# Mutating a nanobody against a Par3/HAL N-terminal domain

The surface this nanobody covered in the models was a mostly helical patch edged by loops, mixing tryptophans and leucines with glutamines and arginines. It belongs to a Par3/HAL N-terminal domain-containing protein from the Saprolegniaceae. Every structure and binding outcome here was computed, not measured.

Target: MAPREDNLKIMVLSRPALAVHVLEKVIVVSCGTGSQRIQWLGHVGIARYDETRLQGWLQLGQPVKITTSAGTLLNASDVICEVLHDKEHVYVEPSRRP

Starting nanobody: QVQLQESGGGSVQPGGSLTLSCAASGYTDGIQLMGWFRQAPGKENEGVAAIHVSRGTTTYADSVKGRFTISRDNAKDTVYLRMNSLKPEDTAIYYCASLVNYPDEGYMYMYWGQGTQVTVSS

This is the structural model for those sequences.
């Protein structure tokens, strides 16, 4: 048995899955390595608000503000894995209301 | 990175028809959604119709259902809005819009055309 066969060789990188709140709905978004930006996360949440049609975009427009459950305003250009962790909750304010 | 050019606007009497076109150019491989928004004087911008590029699914605002049809020509990267049974309340500037994904950079951008005027008056 190779002594350098520690858990690092067989580890599977964690994939953050975030709870994205858009109005009354909570959408779970899987982010892969989390290399996407916060602004991307906002767009995905809005698009999936009407998941059967994938066109929440028409009803809600675009993300204008994204905050954590603690109320911290996230920068749209921030990288997801650098500012959020797995299972964290974010809140997306859309540019328009239904 | 994506340019949208609308055409086909104009003036028409109530009950008339117009077809708007929106040609996309540039990084068109990244386009996920295309659609039409409109803004009448003194009113908020509102969504009119949208099409999902890869799935082909369409949706419409309630105020235009049954009168407007959005379609797409995949070979030309062009969407159309066929507007029938036009009413004075359809008078607005119509904007083409697209949602574009940049997977290598991990973001999306919404792009807008310059707008085309539609006037419905007796």

Numbering runs sequentially along each chain, without an antibody scheme. At the start, binder residues Leu33, Phe37, Ala50, Ala97, Leu99 and Met110 surrounded target Trp57, while the CDR3 backbone hydrogen-bonded to target Arg37 and Gln39. Each variant was built on the best design so far, called the reference, which stayed in place unless beaten.

## A50L, E105K and Y107W

For the binder carrying A50L, E105K and Y107W, the predicted association was strongly disfavored relative to the reference. In the binder, Ala50 of CDR2 had touched target Trp57, while Glu105 and Tyr107 of CDR3 had met target Arg37. The variant could not be placed reliably. Crowding by leucine or tryptophan, or repulsion between lysine and arginine, might each explain that.

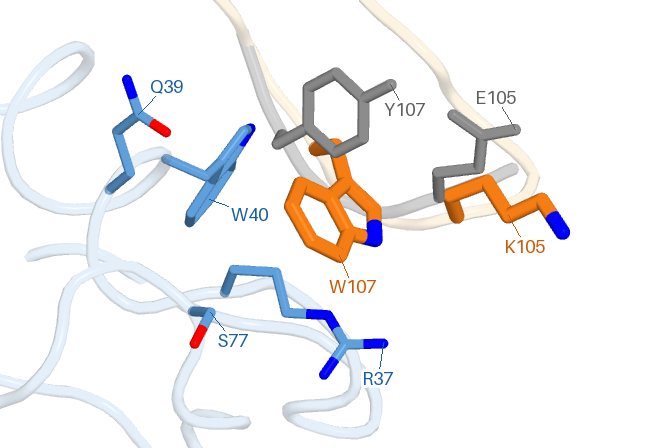
Y107W and E105K near target Arg37, Gln39 and Trp40, with old side chains gray, new ones orange and target residues blue. Each close-up shows one of several predicted models, with close polar atoms joined by dashes; some don't hold up in repeat predictions, and the text doesn't count them.

## M34Y, L99S and Y107F

The M34Y, L99S and Y107F variant will presumably bind much more weakly than the reference, and its position on the target was uncertain. Binder Met34 had only grazed target Trp57, but Leu99 had rested against both Trp57 and His43. Serine offers little nonpolar surface there, although the added bulk at 34 or the lost hydroxyl at 107 could also have mattered.

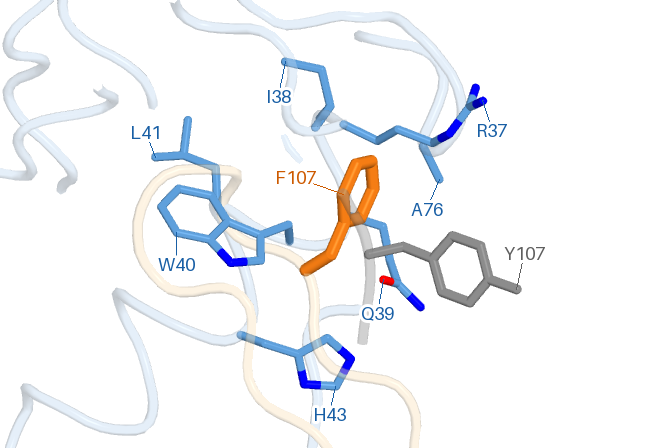
Y107F laid onto the reference pose, near target Arg37, Gln39 and Trp40.

## H52S and N101E

Relative to the reference, H52S with N101E strengthened the predicted association, and both were carried forward. In CDR2, Ser52 kept little of the histidine's contact with target Leu54, but binder Thr57 now leaned on that leucine, perhaps given room by the smaller side chain. Glu101 in CDR3 merely brushed target Trp40, as asparagine had. Neither mutation could be credited alone.

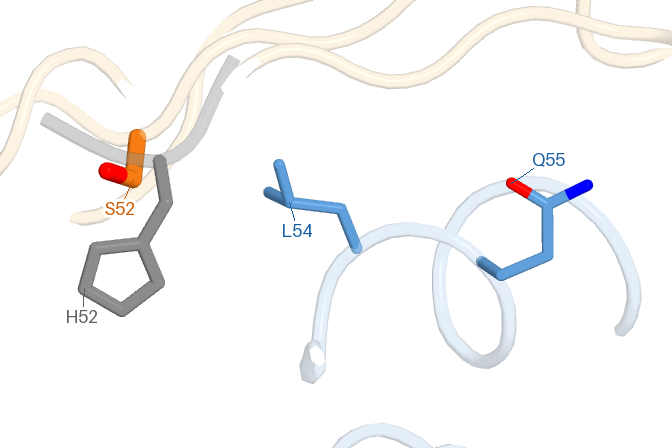
H52S beside target Leu54 and Gln55.

## Y107D

Y107D greatly destabilized the modelled complex, leaving no dependable pose. Binder Tyr107 had lain against target Arg37 and Gln39 and hydrogen-bonded to the latter. An acid near arginine might look attractive, but short aspartate probably could not replace the ring's broad contact.

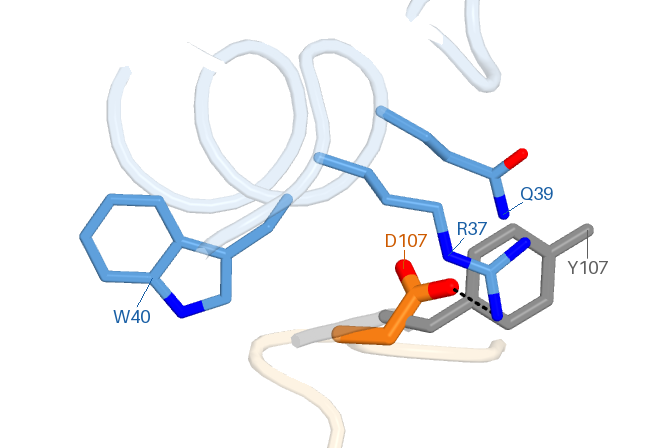
Y107D near target Arg37, Gln39 and Trp40.

## S52V, L99I and G106E

The predicted interaction of the S52V, L99I and G106E variant lost much strength against the reference, with no clear binding mode. Binder Ser52 had been marginal, whereas Leu99 had contacted target His43 and Trp57, and Gly106 had paired backbone to backbone with target Arg37. Isoleucine's different branching or a side chain at 106 may have spoiled the fit.

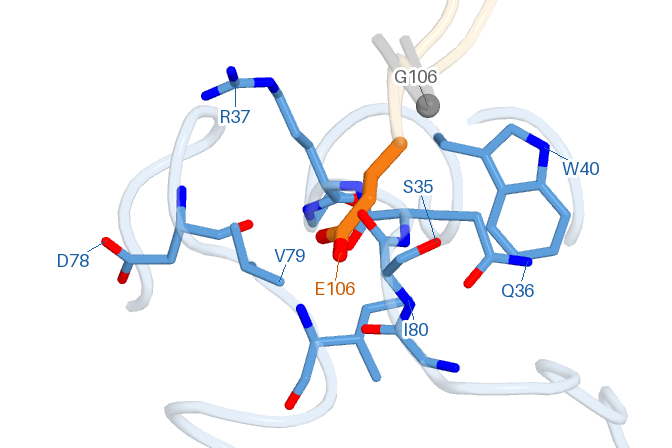
G106E laid onto the reference pose, near target Gln36, Arg37 and Ile38.

## L33I, R55K and E105F

With L33I, R55K and E105F, the predicted association was favored over the reference, and all three were kept. Ile33 in CDR1 still covered target Leu54 and Trp57, binder residue 55 still had no lasting contact, and Phe105 retained the backbone bond to target Arg37. Binder Thr59 and Tyr107 actually lost their packing against target Gln55 and Gln39, respectively, so the contacts did not explain the gain.

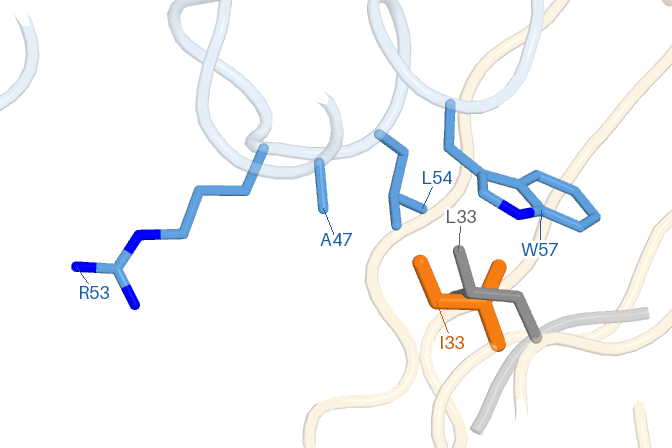
L33I beside target Leu54 and Trp57.

## T58K and S98P

The T58K and S98P variant is expected to bind far more weakly than the reference, and it found no convincing placement. Binder Thr58 had made no stable contact, and Ser98 had only skimmed target Trp57. Proline restricts the backbone and may have distorted the base of CDR3, though it was not tested alone.

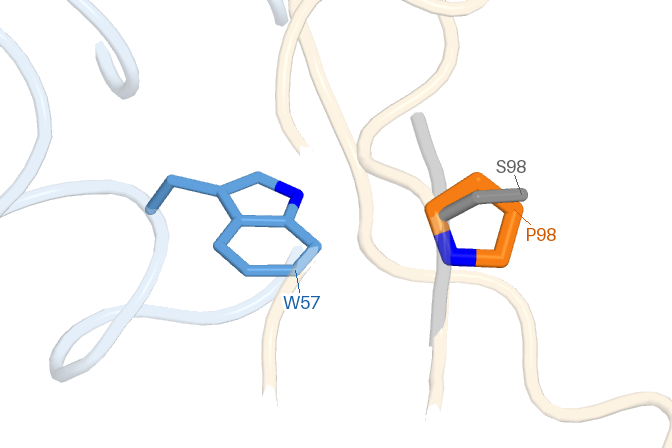
S98P laid onto the reference pose, near target Trp57.

## M110R

Relative to the reference, M110R sharply weakened the predicted association. Met110 in CDR3 had nestled against target Trp57 and Gln62, and with arginine the pose became uncertain. In this sequence background, a long, charged side chain apparently could not stand in for methionine.

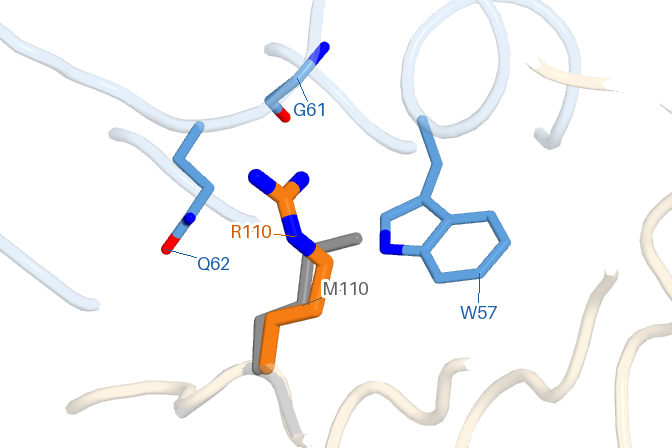
M110R laid onto the reference pose, near target Trp57 and Gln62.

## G106F

G106F severely destabilized the computed complex, and no trustworthy arrangement emerged. Binder Gly106 had bonded to the main chain of target Arg37. That close approach may leave no room for a side chain, or may need glycine's flexibility.

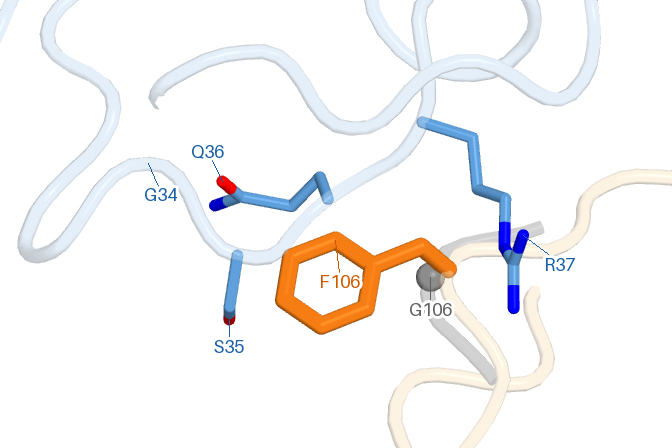
G106F laid onto the reference pose, near target Ser35, Gln36 and Arg37.

## Y107S and M110L

The modelled interaction of the Y107S and M110L variant fell far below the reference and lacked a reliable pose. Binder Tyr107 had by now only lightly touched target Arg37 and Gln39, but its ring may have supported CDR3. Branched leucine might also have fitted target Trp57 and Gln62 less well than methionine.

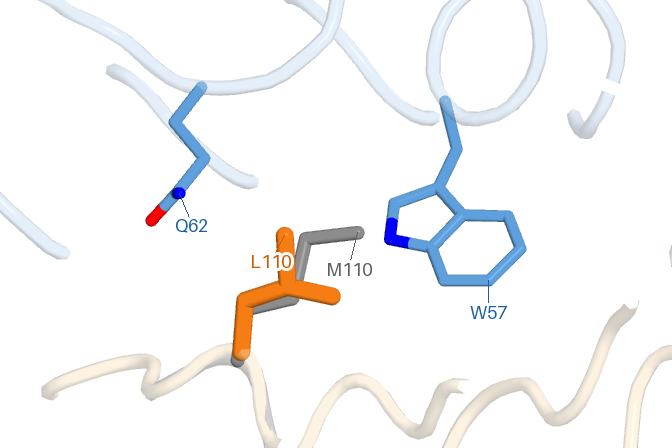
M110L laid onto the reference pose, near target Trp57 and Gln62.

## Q32R, F105E and M110R

For the binder carrying Q32R, F105E and M110R, the predicted association was heavily disfavored, with no well-defined placement. Binder Gln32 had no persistent contact, and glutamate at 105 had previously supported the backbone bond to target Arg37. Losing Met110 from target Trp57 and Gln62 was a possible cause, but Q32R could not be ruled out.

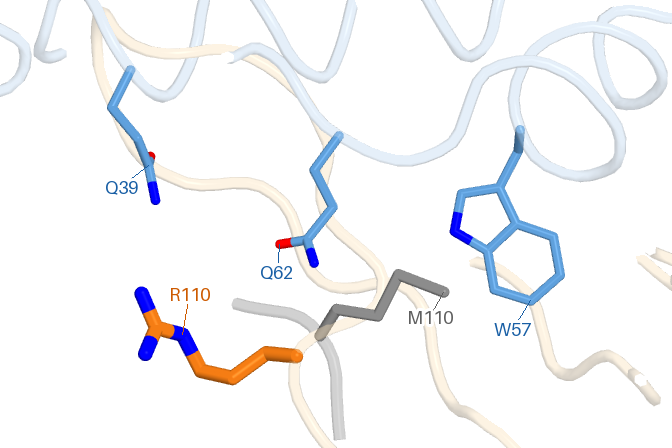
M110R laid onto the reference pose, near target Gln39, Trp57 and Gln62.

## S98Y and F105D

The S98Y and F105D variant will presumably bind much less tightly than the reference, and its pose was unresolved. Binder Ser98 had scarcely reached target Trp57, and Phe105 had bonded to target Arg37 through its backbone. These contacts explained little, though either mutation could have reshaped CDR3.

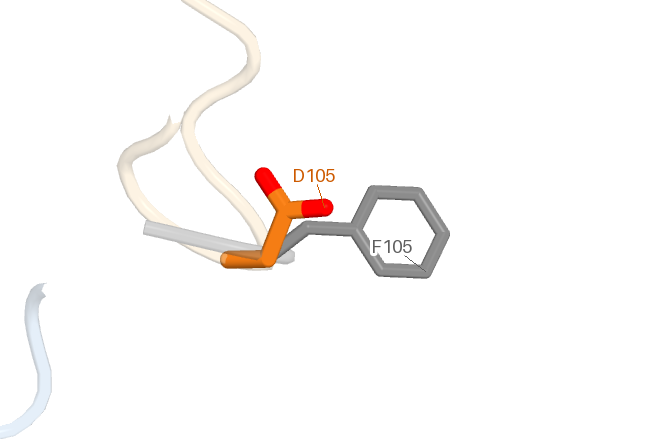
F105D laid onto the reference pose, with no target residue close enough to draw.

## F105E, Y109T and M110R

Together, F105E, Y109T and M110R strengthened the predicted association and became part of the reference. Binder Arg110 gave up packing against target Gln62, but lay against Trp57 and hydrogen-bonded to its backbone. Glu105 kept the bond to target Arg37, and Tyr107 regained its packing against target Gln39.

Arginine at 110 therefore depended on context. This variant differed from the earlier F105E and M110R combination only in carrying Y109T instead of Q32R. Binder residue 109 had no steady target contact before or after, so any help from it was probably indirect.

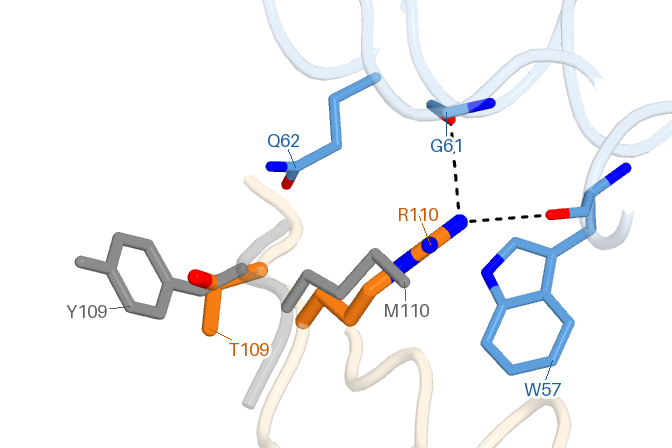
M110R and Y109T near target Trp57, Gly61 and Gln62.

## R110N

R110N stabilized the modelled complex and was carried forward. Binder Asn110 hydrogen-bonded to target Trp57, replacing arginine's packing and its bond to that residue's backbone. Framework Asn45 also regained a hydrogen bond to target Arg96. A compact, neutral amide seemed to suit this spot better than a long cation.

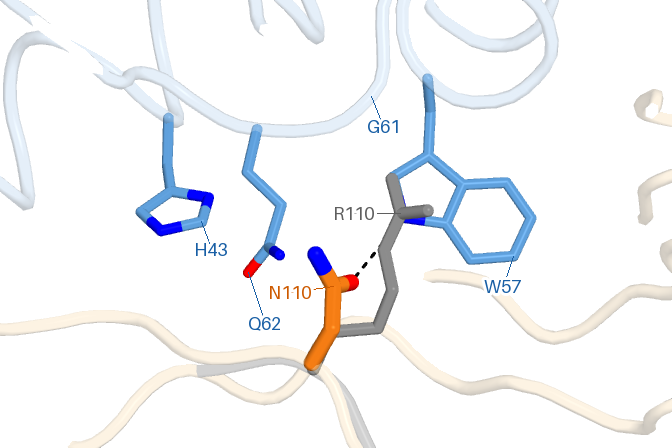
R110N near target His43, Trp57 and Gln62.

## T59I and N110Y

The predicted interaction of the T59I and N110Y variant lost a great deal of strength, and its placement was doubtful. Binder Thr59 had touched target Leu54 and hydrogen-bonded to Gln55, while Asn110 had bonded to target Trp57. Isoleucine lacks threonine's hydroxyl and tyrosine is much larger than asparagine, so either bond may have been lost.

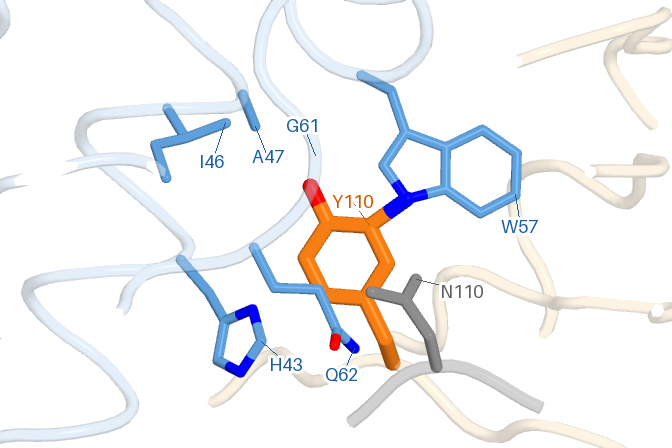
N110Y near target His43, Trp57 and Gln62.

## G35I, T59R and G106N

With G35I, T59R and G106N, the predicted association was strongly disfavored and no credible pose remained. Binder Gly35 had sat at the edge of target Trp57, Thr59 against target Leu54 and Gln55, and Gly106 along target Arg37. All three side chains grew, so crowding was plausible at any of them.

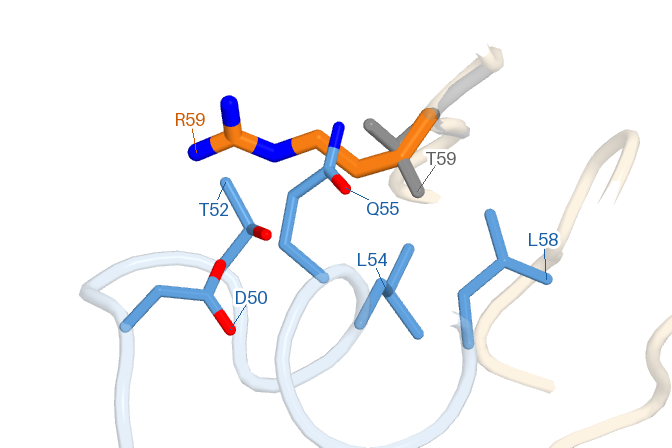
T59R laid onto the reference pose, near target Leu54, Gln55 and Leu58.

## S98T, L99V and Y107W

The S98T, L99V and Y107W variant is expected to bind far more weakly than the reference, again without a reliable placement. Binder Ser98 had been peripheral to target Trp57, Leu99 had pressed against it, and Tyr107 had rested on target Gln39. Valine may have been too short, or tryptophan too large.

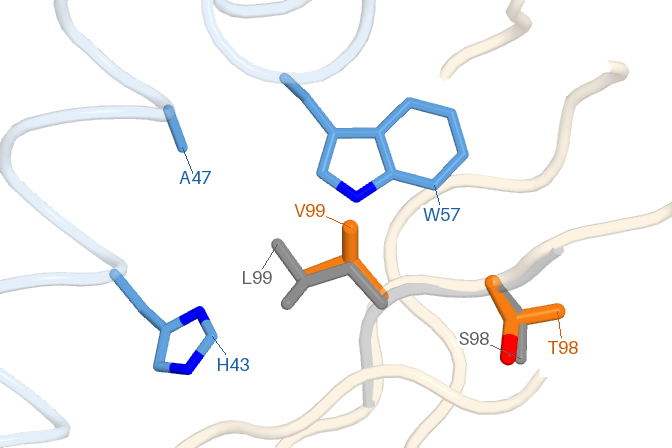
L99V and S98T laid onto the reference pose, near target His43, Ala47 and Trp57.

## What this target wants

The best design came from the R110N variant. It carried L33I, H52S, R55K, N101E, Y109T and M110N relative to the start, and was predicted to bind far better, with a confidently modelled interface.

Final nanobody: QVQLQESGGGSVQPGGSLTLSCAASGYTDGIQIMGWFRQAPGKENEGVAAISVSKGTTTYADSVKGRFTISRDNAKDTVYLRMNSLKPEDTAIYYCASLVEYPDEGYMTNYWGQGTQVTVSS

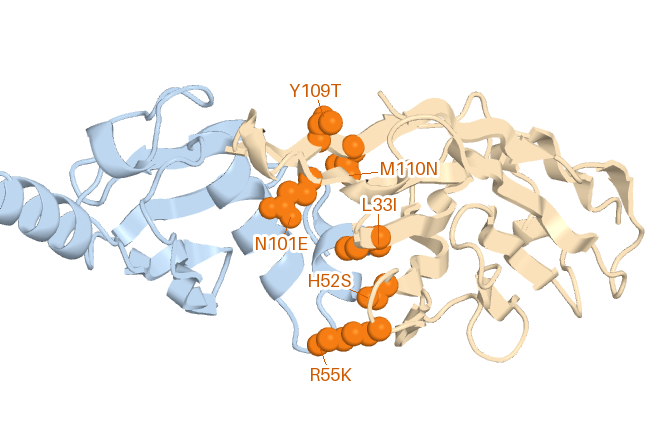
The final complex, with the target pale blue, the binder pale orange and side chains that differ from the start as orange spheres.

The predictions favored a nonpolar pocket around target Trp57, built from binder Ile33, Phe37, Ala50, Ala97 and Leu99, with a compact hydrogen-bonding asparagine at 110. Ile33 and Ala50 also covered target Leu54. Nearby, binder Thr59 and the Tyr60 backbone bonded to target Gln55, and Asn45 bonded to target Arg96.

In CDR3, the models favored backbone bonds from binder residues 105 and 106 to target Arg37, and from Met108 to target Gln39. Position 105 accepted glutamate or phenylalanine, whereas 106 appeared to need glycine and 107 tyrosine. Met108 also covered target Trp40 and His43, and Glu101 hydrogen-bonded to Trp40.

The predictions argued most clearly against bulk at binder position 106 and aspartate at 107, and arginine at 110 was risky without the right background. Every variant altering Ser98, Leu99 or Thr59 also fared badly, though always alongside other mutations, so those three are better left alone as a precaution.